Biochemist: The target is an acyltransferase from Gammaproteobacteria, possibly just one domain of it.

Target sequence: MKNFFFKKIYIKLFGKIAYAKRIGVKIGEGCRIYISSWGTEPDMVEVGNNVTITSEVVILTHDGSTCLITDSNGDRYYRYAPVKIGDNVFIGYRSIILPGIEIGNNVIVAAGSVVTKSIPDNSVVAGNPAKVIKTFDEYREKIMSS

Starting minibinder sequence: MSEVVSQLILTDKDGNVETLPVAEDLIDFVIEVFKEAVKNGEIEGVDPKIVISKDASEEYVKKLEELLEIIKKQ

A model of the two together, with the target as the first chain:
Amino acid sequence: MKNFFFKKIYIKLFGKIAYAKRIGVKIGEGCRIYISSWGTEPDMVEVGNNVTITSEVVILTHDGSTCLITDSNGDRYYRYAPVKIGDNVFIGYRSIILPGIEIGNNVIVAAGSVVTKSIPDNSVVAGNPAKVIKTFDEYREKIMSS
Amino acid sequence: MSEVVSQLILTDKDGNVETLPVAEDLIDFVIEVFKEAVKNGEIEGVDPKIVISKDASEEYVKKLEELLEIIKKQ
């Protein structure tokens, strides 16, 4: 869908998840999706079940900086890499997910994080660059004991 | 939840084609959305066509025709 007007109308009629699926994003069940933009290669993005993607999250499937690197013919290099998000994942406000990232199951990405490396199952990550700060199990126990 | 669905086909000035499903139970909402878009100047140079469902009621067909006229008025 190339027309910005069409994107707006489609989202108003059918919602953000239906629009994402129409443009090629794979999305499982039980998701809460608060973004409408999926980068330049939406068909390279896969989202599992029970995933929350909060506002202003950016998912990248293309490394644009390679445009500064040219081959012997003057042609620019292009790098595309898929993004896969597992099940039971929460991606906090204004986080950025770089190309080629796989996020496992039971993961929290804290608000404002920049995910530069794939994240294993059972993790809470934060920061720029994002680092694992605790396991999801530890987070769950802390919440349940409060 | 409607089983009666027509297809609204929109072609822009550059020849790009997009298709929207328009279910009978959503037609009033679709008309409202397009009325607002026309009012706001958000539709330019779009040529509409509708492939009407074979099971469409007369009332639904009249509303599909209204939708076409709304889009064409730009």
């Amino acid at each position: 869908m190339k027309n910005f007007f069409f994107k707006k109308i489609y989202i108003k009629l059918f919602g953000k998840i239906a629009y994402a699926k129409r443009i090629g994003v794979k999305i499982g069940e039980g998701c809460r999706i608060y973004i409408s933009s999926w980068g330049t290669e939406p068909d390279m993005v896969e989202v599992g079940n029970n995933v929350t993607i909060t506002s202003e999250v950016v998912i990248l499937t293309h490394d644009g900086s390679t445009c500064l690197i040219t081959d012997s013919n003057g042609d620019r290099y292009y790098r595309y890499a898929p993004v896969k998000i597992g099940d039971n994942v929460f991606i906090g406000y204004r986080s950025i997910i770089l190309p080629g990232i796989e996020i496992g199951n039971n993961v929290i990405v804290a608000a404002g994080s920049v995910v530069t490396k794939s994240i294993p199952d059972n993790s809470v990550v934060a920061g720029n660059p994002a680092k694992v700060i605790k396991t999801f199990d530890e987070y769950r126990e802390k919440i349940m004991s409060s | 939840m409607s089983e009666v669905v027509s297809q609204l086909i929109l072609t822009d000035k550059d020849g790009n084609v997009e298709t929207l499903p328009v279910a009978e139970d959503l037609i009033d909402f679709v008309i409202e959305v397009f009325k607002e878009a026309v009012k706001n100047g958000e539709i330019e140079g779009v040529d509409p066509k509708i492939v009407i469902s074979k099971d469409a009621s007369e009332e639904y067909v009249k509303k599909l025709e209204e939708l076409l006229e709304i889009i064409k008025k730009q």

Structural biologist: All structures and binding outcomes here are computed, and none has experimental support.

Biochemist: Should T19V be considered a gain-of-binding variant?

Structural biologist: No, it is predicted to lose binding, so the parent sequence, the best design so far, stays. Thr19, in the binder's second strand, hydrogen-bonds to target Arg22 through its backbone. Valine keeps that bond, so the contacts don't explain the loss.

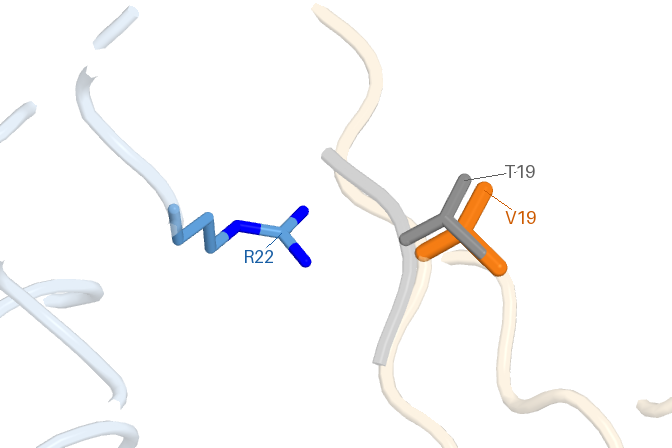
T19V beside target Arg22, with the old side chain gray, the new one orange and the target blue, as in every close-up. Each close-up shows one of several predicted models, with close polar atoms joined by dashes; only those that persist from model to model count as bonds in the text.

Biochemist: Is V33T good or bad for binding?

Structural biologist: Neither, by prediction, and it isn't kept. Val33, in the binder's first helix, rests against Ile9, Lys12 and Leu13 of a target helix. Threonine, similar in shape but more polar, retains Lys12 and Leu13 while letting go of Ile9.

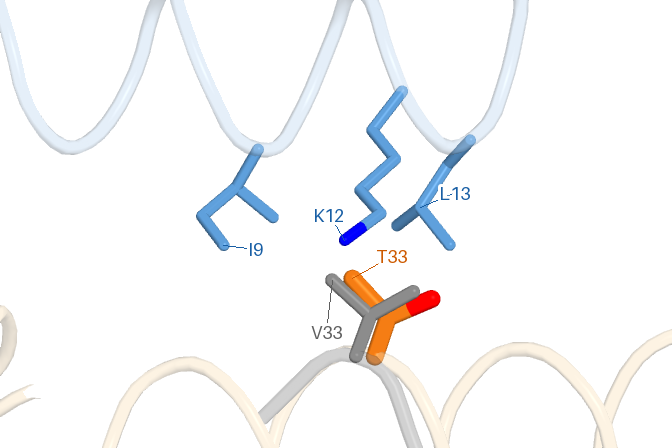
V33T with target Ile9, Lys12 and Leu13.

Biochemist: Should I prioritize P21F when choosing which binders to make?

Structural biologist: No, predicted binding falls sharply. Pro21, in the second strand, lies against target Phe14, whereas the variant has no reliable docked position. Proline's compact, rigid ring may fit where a large aromatic one cannot.

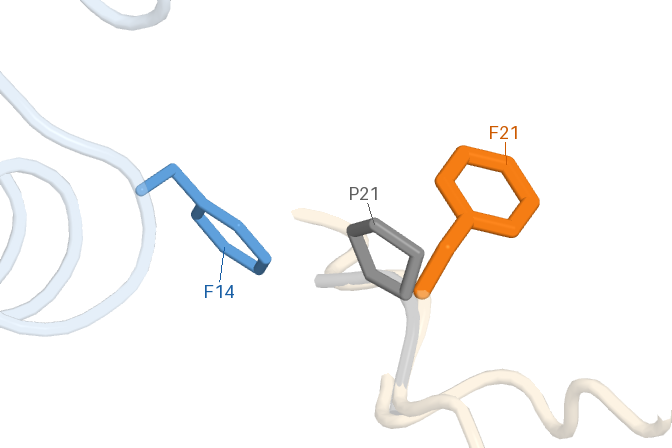
P21F laid onto the parent's pose, near target Phe14.

Biochemist: Does P21K/V30P/I43F retain, exceed or fall short of the parent sequence's binding?

Structural biologist: It falls far short in the prediction, with no convincing complex. In the parent, Pro21 meets target Phe14, helical Val30 meets target Leu13, and loop residue Ile43 meets target Phe5. Proline tends to break helices, but all these hydrophobic contacts change together, so I can't assign the blame.

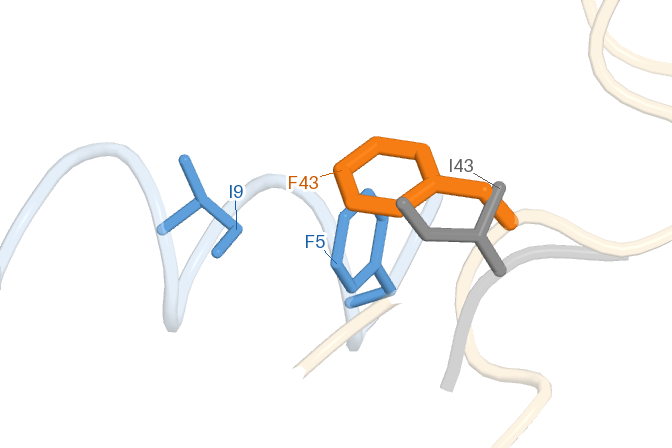
I43F laid onto the parent's pose, with target Phe5 and Ile9.

Biochemist: How is binding affected by L26R?

Structural biologist: Positively, as modelled, and this becomes the parent sequence. Leu26, in a binder loop, has no lasting contact with the target. Arginine hydrogen-bonds to the backbone of target Leu13, although binder Phe29 loses touch with target Lys12. A long hydrogen-bond donor probably suits this spot because backbone carbonyls near a helix's end often lack partners.

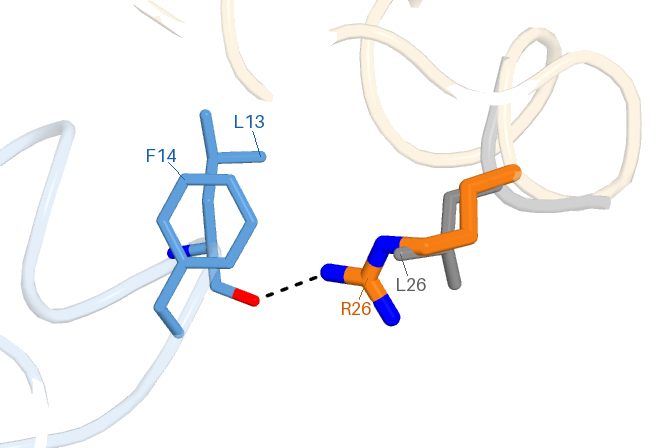
L26R beside target Leu13 and Phe14.

Biochemist: Does E18R/V30R/A37L do anything to binding at all?

Structural biologist: Yes, it is expected to weaken it greatly, and the binder can't be placed with confidence. Glu18, in the second strand, touches target Phe6 and forms a salt bridge with target Arg22, which an arginine might repel. In the helix, Val30 meets target Leu13 and Ala37 meets target Ile9, where added charge or bulk could also hurt.

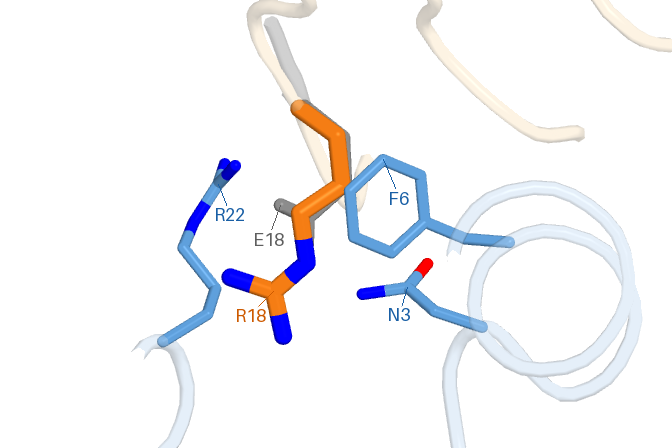
E18R laid onto the parent's pose, with target Asn3, Phe6 and Arg22.

Biochemist: Would V17A/E18D/I43M count as a gain-of-binding variant?

Structural biologist: Yes, it gains predicted binding, and all three mutations carry forward. Asp18 gives up glutamate's salt bridge to target Arg22, instead lying against Phe4 and Phe6 and hydrogen-bonding to the backbone of Phe5 and Phe6 in the target's N-terminal loop. Position 43 trades target Ile9 for Phe6, while position 17 has no persistent contact either way.

Binder Asn16 also picks up target Phe5, Leu20 picks up Phe14, and Val46 moves from Phe5 to Phe6. The short carboxylate may anchor the loop, though this variant doesn't isolate it.

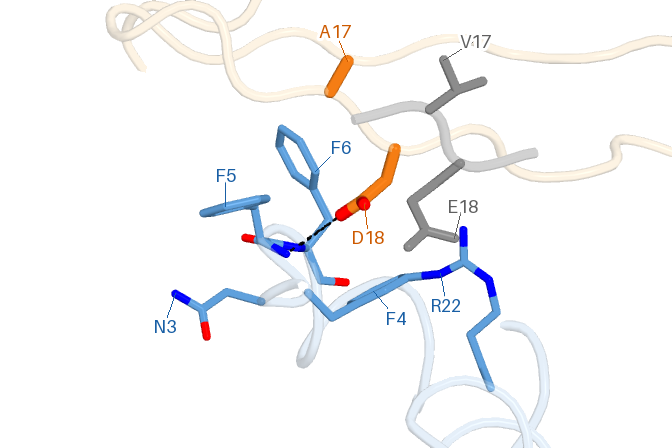
E18D and V17A with target Asn3, Phe4, Phe5, Phe6 and Arg22.

Biochemist: Good or bad for binding: R26V/V33Y?

Structural biologist: Very bad, according to the prediction, and the binder shifts. Valine at 26 touches target Leu13 but cannot supply arginine's hydrogen bond. Tyrosine at 33 keeps target Ile9 and loses Lys12 and Leu13, perhaps being too large for that spot. Binder Asp18 also loses its bond to the target's Phe6 backbone and pairs with Arg22. Either mutation could be responsible.

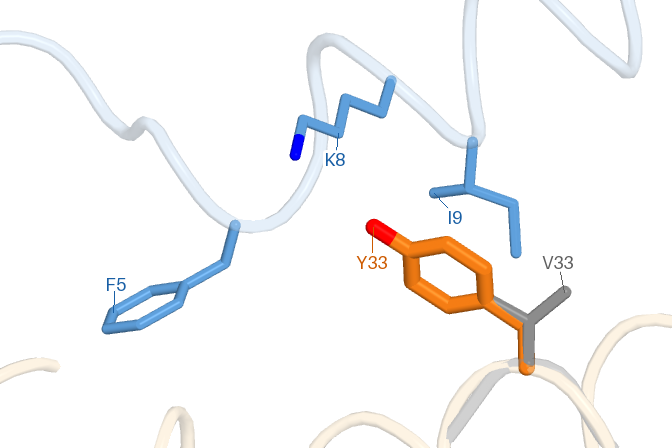
V33Y with target Phe5, Lys8 and Ile9, the old binder laid onto the new pose.

Biochemist: Is N16L/F29W one to prioritize?

Structural biologist: No, computed binding falls. Asn16, in the second strand, touches target Phe5, a contact leucine doesn't sustain despite being more hydrophobic. Helical Phe29 rests on target Leu13, while tryptophan instead meets Lys12 and hydrogen-bonds to its backbone. Meanwhile binder Asp18 swaps its bonds to the target loop for a salt bridge with Arg22, possibly a poor exchange.

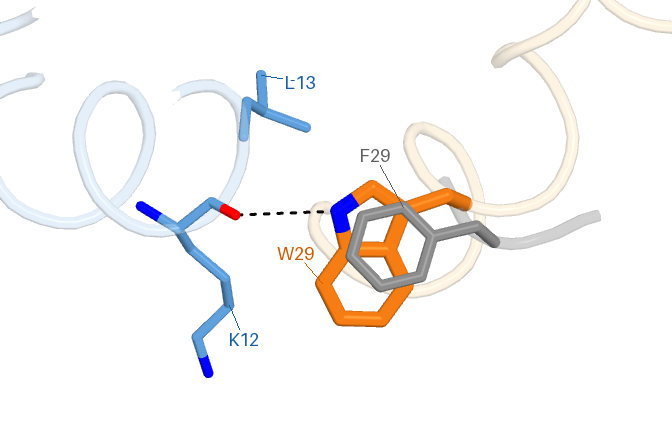
F29W beside target Lys12 and Leu13.

Biochemist: Does D12N/V33T match, exceed or fall short of the parent sequence?

Structural biologist: It exceeds it in predicted binding and becomes the new parent. Asp12, in the first strand, only grazes target Phe5 and Phe6, whereas asparagine settles against Phe6. Thr33 keeps valine's contacts with target Ile9, Lys12 and Leu13, and binder Phe34 gains Leu13.

A neutral amide may sit more comfortably than a carboxylate beside an aromatic ring. V33T alone was neutral, which points toward D12N, but that was in a different parent.

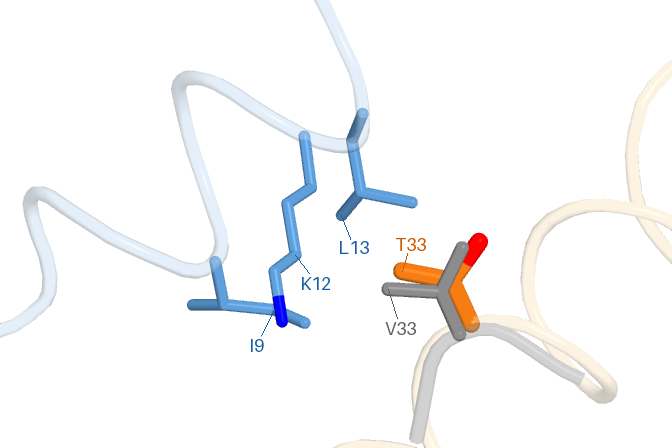
V33T against target Ile9, Lys12 and Leu13.

Biochemist: What does D18E do to binding?

Structural biologist: It lowers it in the model, and the binder moves. Asp18 touches target Phe4, Phe5 and Phe6 and bonds to that loop's backbone. Glutamate loses those bonds, touching Asn3 and Phe6 and forming the salt bridge with Arg22. Binder Leu10 and Asn12 lose target Phe6, and Asn16 loses Phe5. With the charge unchanged, this suggests aspartate's shorter reach is what suits the loop.

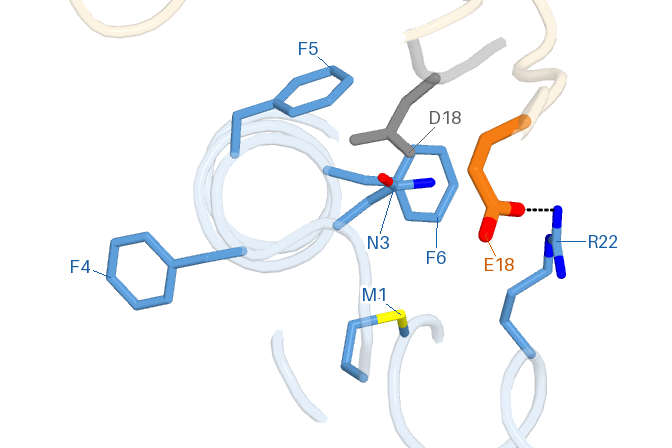
D18E with target Met1, Asn3, Phe4, Phe5, Phe6 and Arg22.

Biochemist: Does V46Y affect binding at all?

Structural biologist: Yes, it weakens predicted binding severely. Val46, in a binder loop, nestles against target Phe6. Tyrosine instead hydrogen-bonds to target Asn3 in a shifted complex, where binder Asn12, Asn16 and Asp18 lose Phe6, Phe5 and Phe4, respectively. Valine's size and nonpolar surface seem to fit this site better.

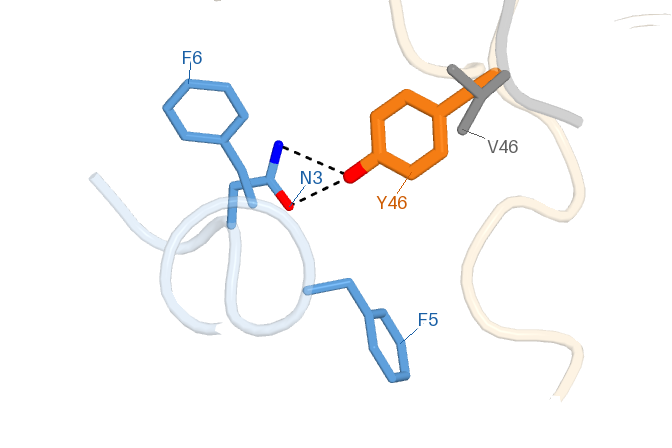
V46Y with target Asn3, Phe5 and Phe6, the old binder laid onto the new pose.

Biochemist: Should I regard L10F/M43F as a gain-of-binding variant?

Structural biologist: No, the predicted loss is large. Position 10, in the first strand, touches target Phe6 with either side chain. Met43 only brushes Phe6, while phenylalanine there contacts both Phe6 and Ile9. Yet binder Asn12 loses Phe6, Asn16 loses Phe5, and Asp18 loses its bond to the Phe5 backbone. Together, the added rings may crowd the target loop out of position.

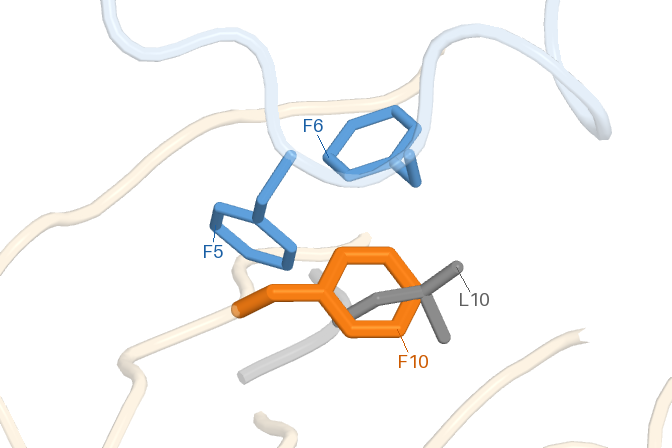
L10F beside target Phe5 and Phe6.

Biochemist: Is R26F good or bad?

Structural biologist: Very bad for predicted binding, with no dependable placement of the binder. Phenylalanine cannot make Arg26's hydrogen bond to the target's Leu13 backbone. Since this mutation stands alone, it supports the idea that the polar contact matters more here than hydrophobic surface.

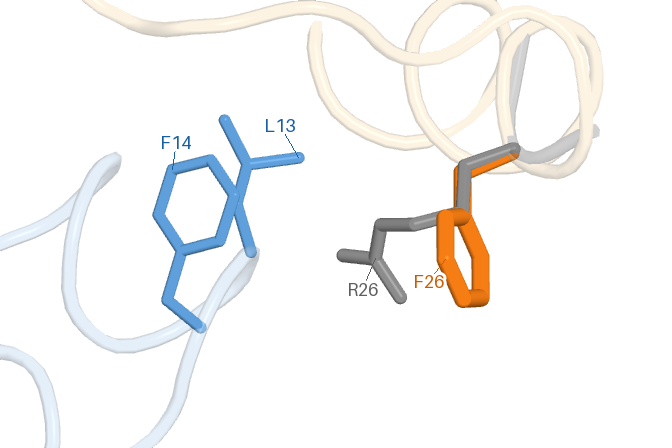
R26F laid onto the parent's pose, near target Leu13 and Phe14.

Biochemist: Should F29Y/F34W/A37G be high on my list to make?

Structural biologist: No, expected binding drops steeply, and no trustworthy complex emerges. All three sit in the binder's first helix, where Phe29 meets target Leu13, Phe34 meets Ile9 and Leu13, and Ala37 skims Ile9. Larger, more polar rings might disturb that fit, and glycine might loosen the helix, but their effects can't be separated.

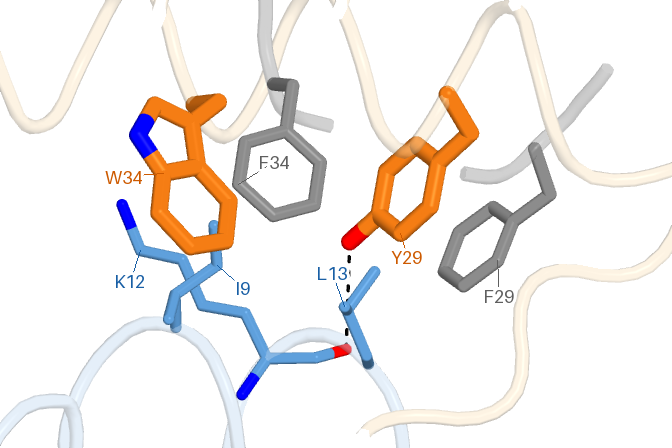
F29Y and F34W with target Ile9, Lys12 and Leu13.

Biochemist: Does R26M/A37L/V46L retain, exceed or fall short of the parent's binding?

Structural biologist: It is predicted to fall far short, and its docking is uncertain. Methionine is long like Arg26 but cannot donate the hydrogen bond to target Leu13. The leucines add bulk where Ala37 grazes target Ile9 and Val46 meets target Phe6. Any of these could contribute.

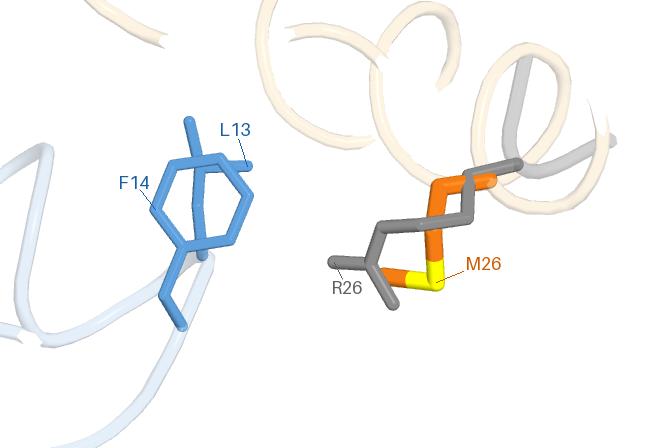
R26M near target Leu13 and Phe14.

Biochemist: How does A37T/V46T affect binding?

Structural biologist: Very negatively, as computed, again without a credible bound arrangement. Threonine enlarges Ala37, next to target Ile9, and replaces a methyl of Val46 with a hydroxyl next to target Phe6. Polarity may be unwelcome at these hydrophobic contacts, though neither mutation is tested alone.

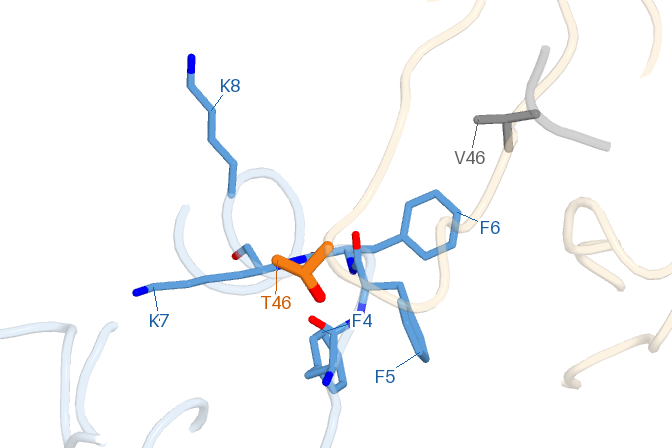
V46T laid onto the parent's pose, with target Phe4, Phe5, Phe6, Lys7 and Lys8.

Biochemist: Which design is best overall?

Structural biologist: The one carrying D12N/V17A/E18D/L26R/V33T/I43M. Its predicted binding is far better than the starting design's, and its interface is modelled with confidence.

Final sequence: MSEVVSQLILTNKDGNADTLPVAEDRIDFVIETFKEAVKNGEMEGVDPKIVISKDASEEYVKKLEELLEIIKKQ

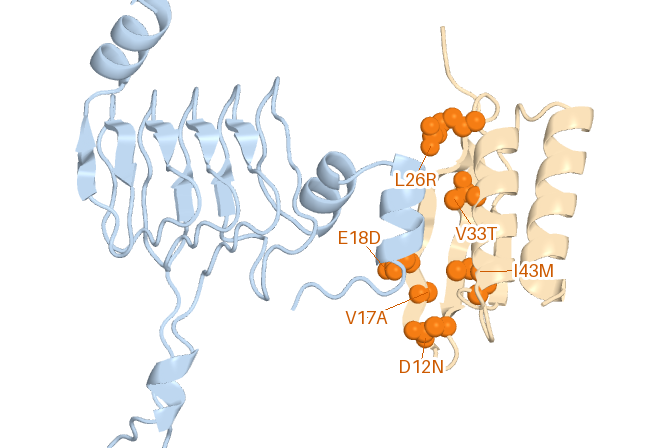
The whole final complex, with the target pale blue, the binder pale orange and side chains that differ from the start as orange spheres.

Biochemist: So what does this target want from a binder?

Structural biologist: The predictions favor a close fit to its phenylalanine-rich loop and the following helix. At the loop, they favor a short carboxylate, binder Asp18, bonding to the backbone of target Phe5 and Phe6. Binder Leu10, Asn12 and Val46 surround Phe6, and Asn16 meets Phe5.

Along the target helix, they favor a long hydrogen-bond donor, binder Arg26, at the Leu13 backbone. Hydrophobic Phe29, Val30 and Phe34, with a small valine or threonine at 33, cover target Ile9 and Leu13. Binder Leu20 meets target Tyr10 and Phe14, and compact Pro21 also meets Phe14. Binder Glu42 forms salt bridges with target Lys8 and Lys12, though no variant tests it.

The predictions disfavor hydrophobic residues at 26, glutamate at 18, valine at 19 and large aromatics at 21 or 46. Added bulk at 10, 29, 33, 34 or 37 is also suspect, but only from combined mutations. A new contact is a poor guide by itself, since variants that gain one while loosening the hold on the target loop are predicted to bind worse.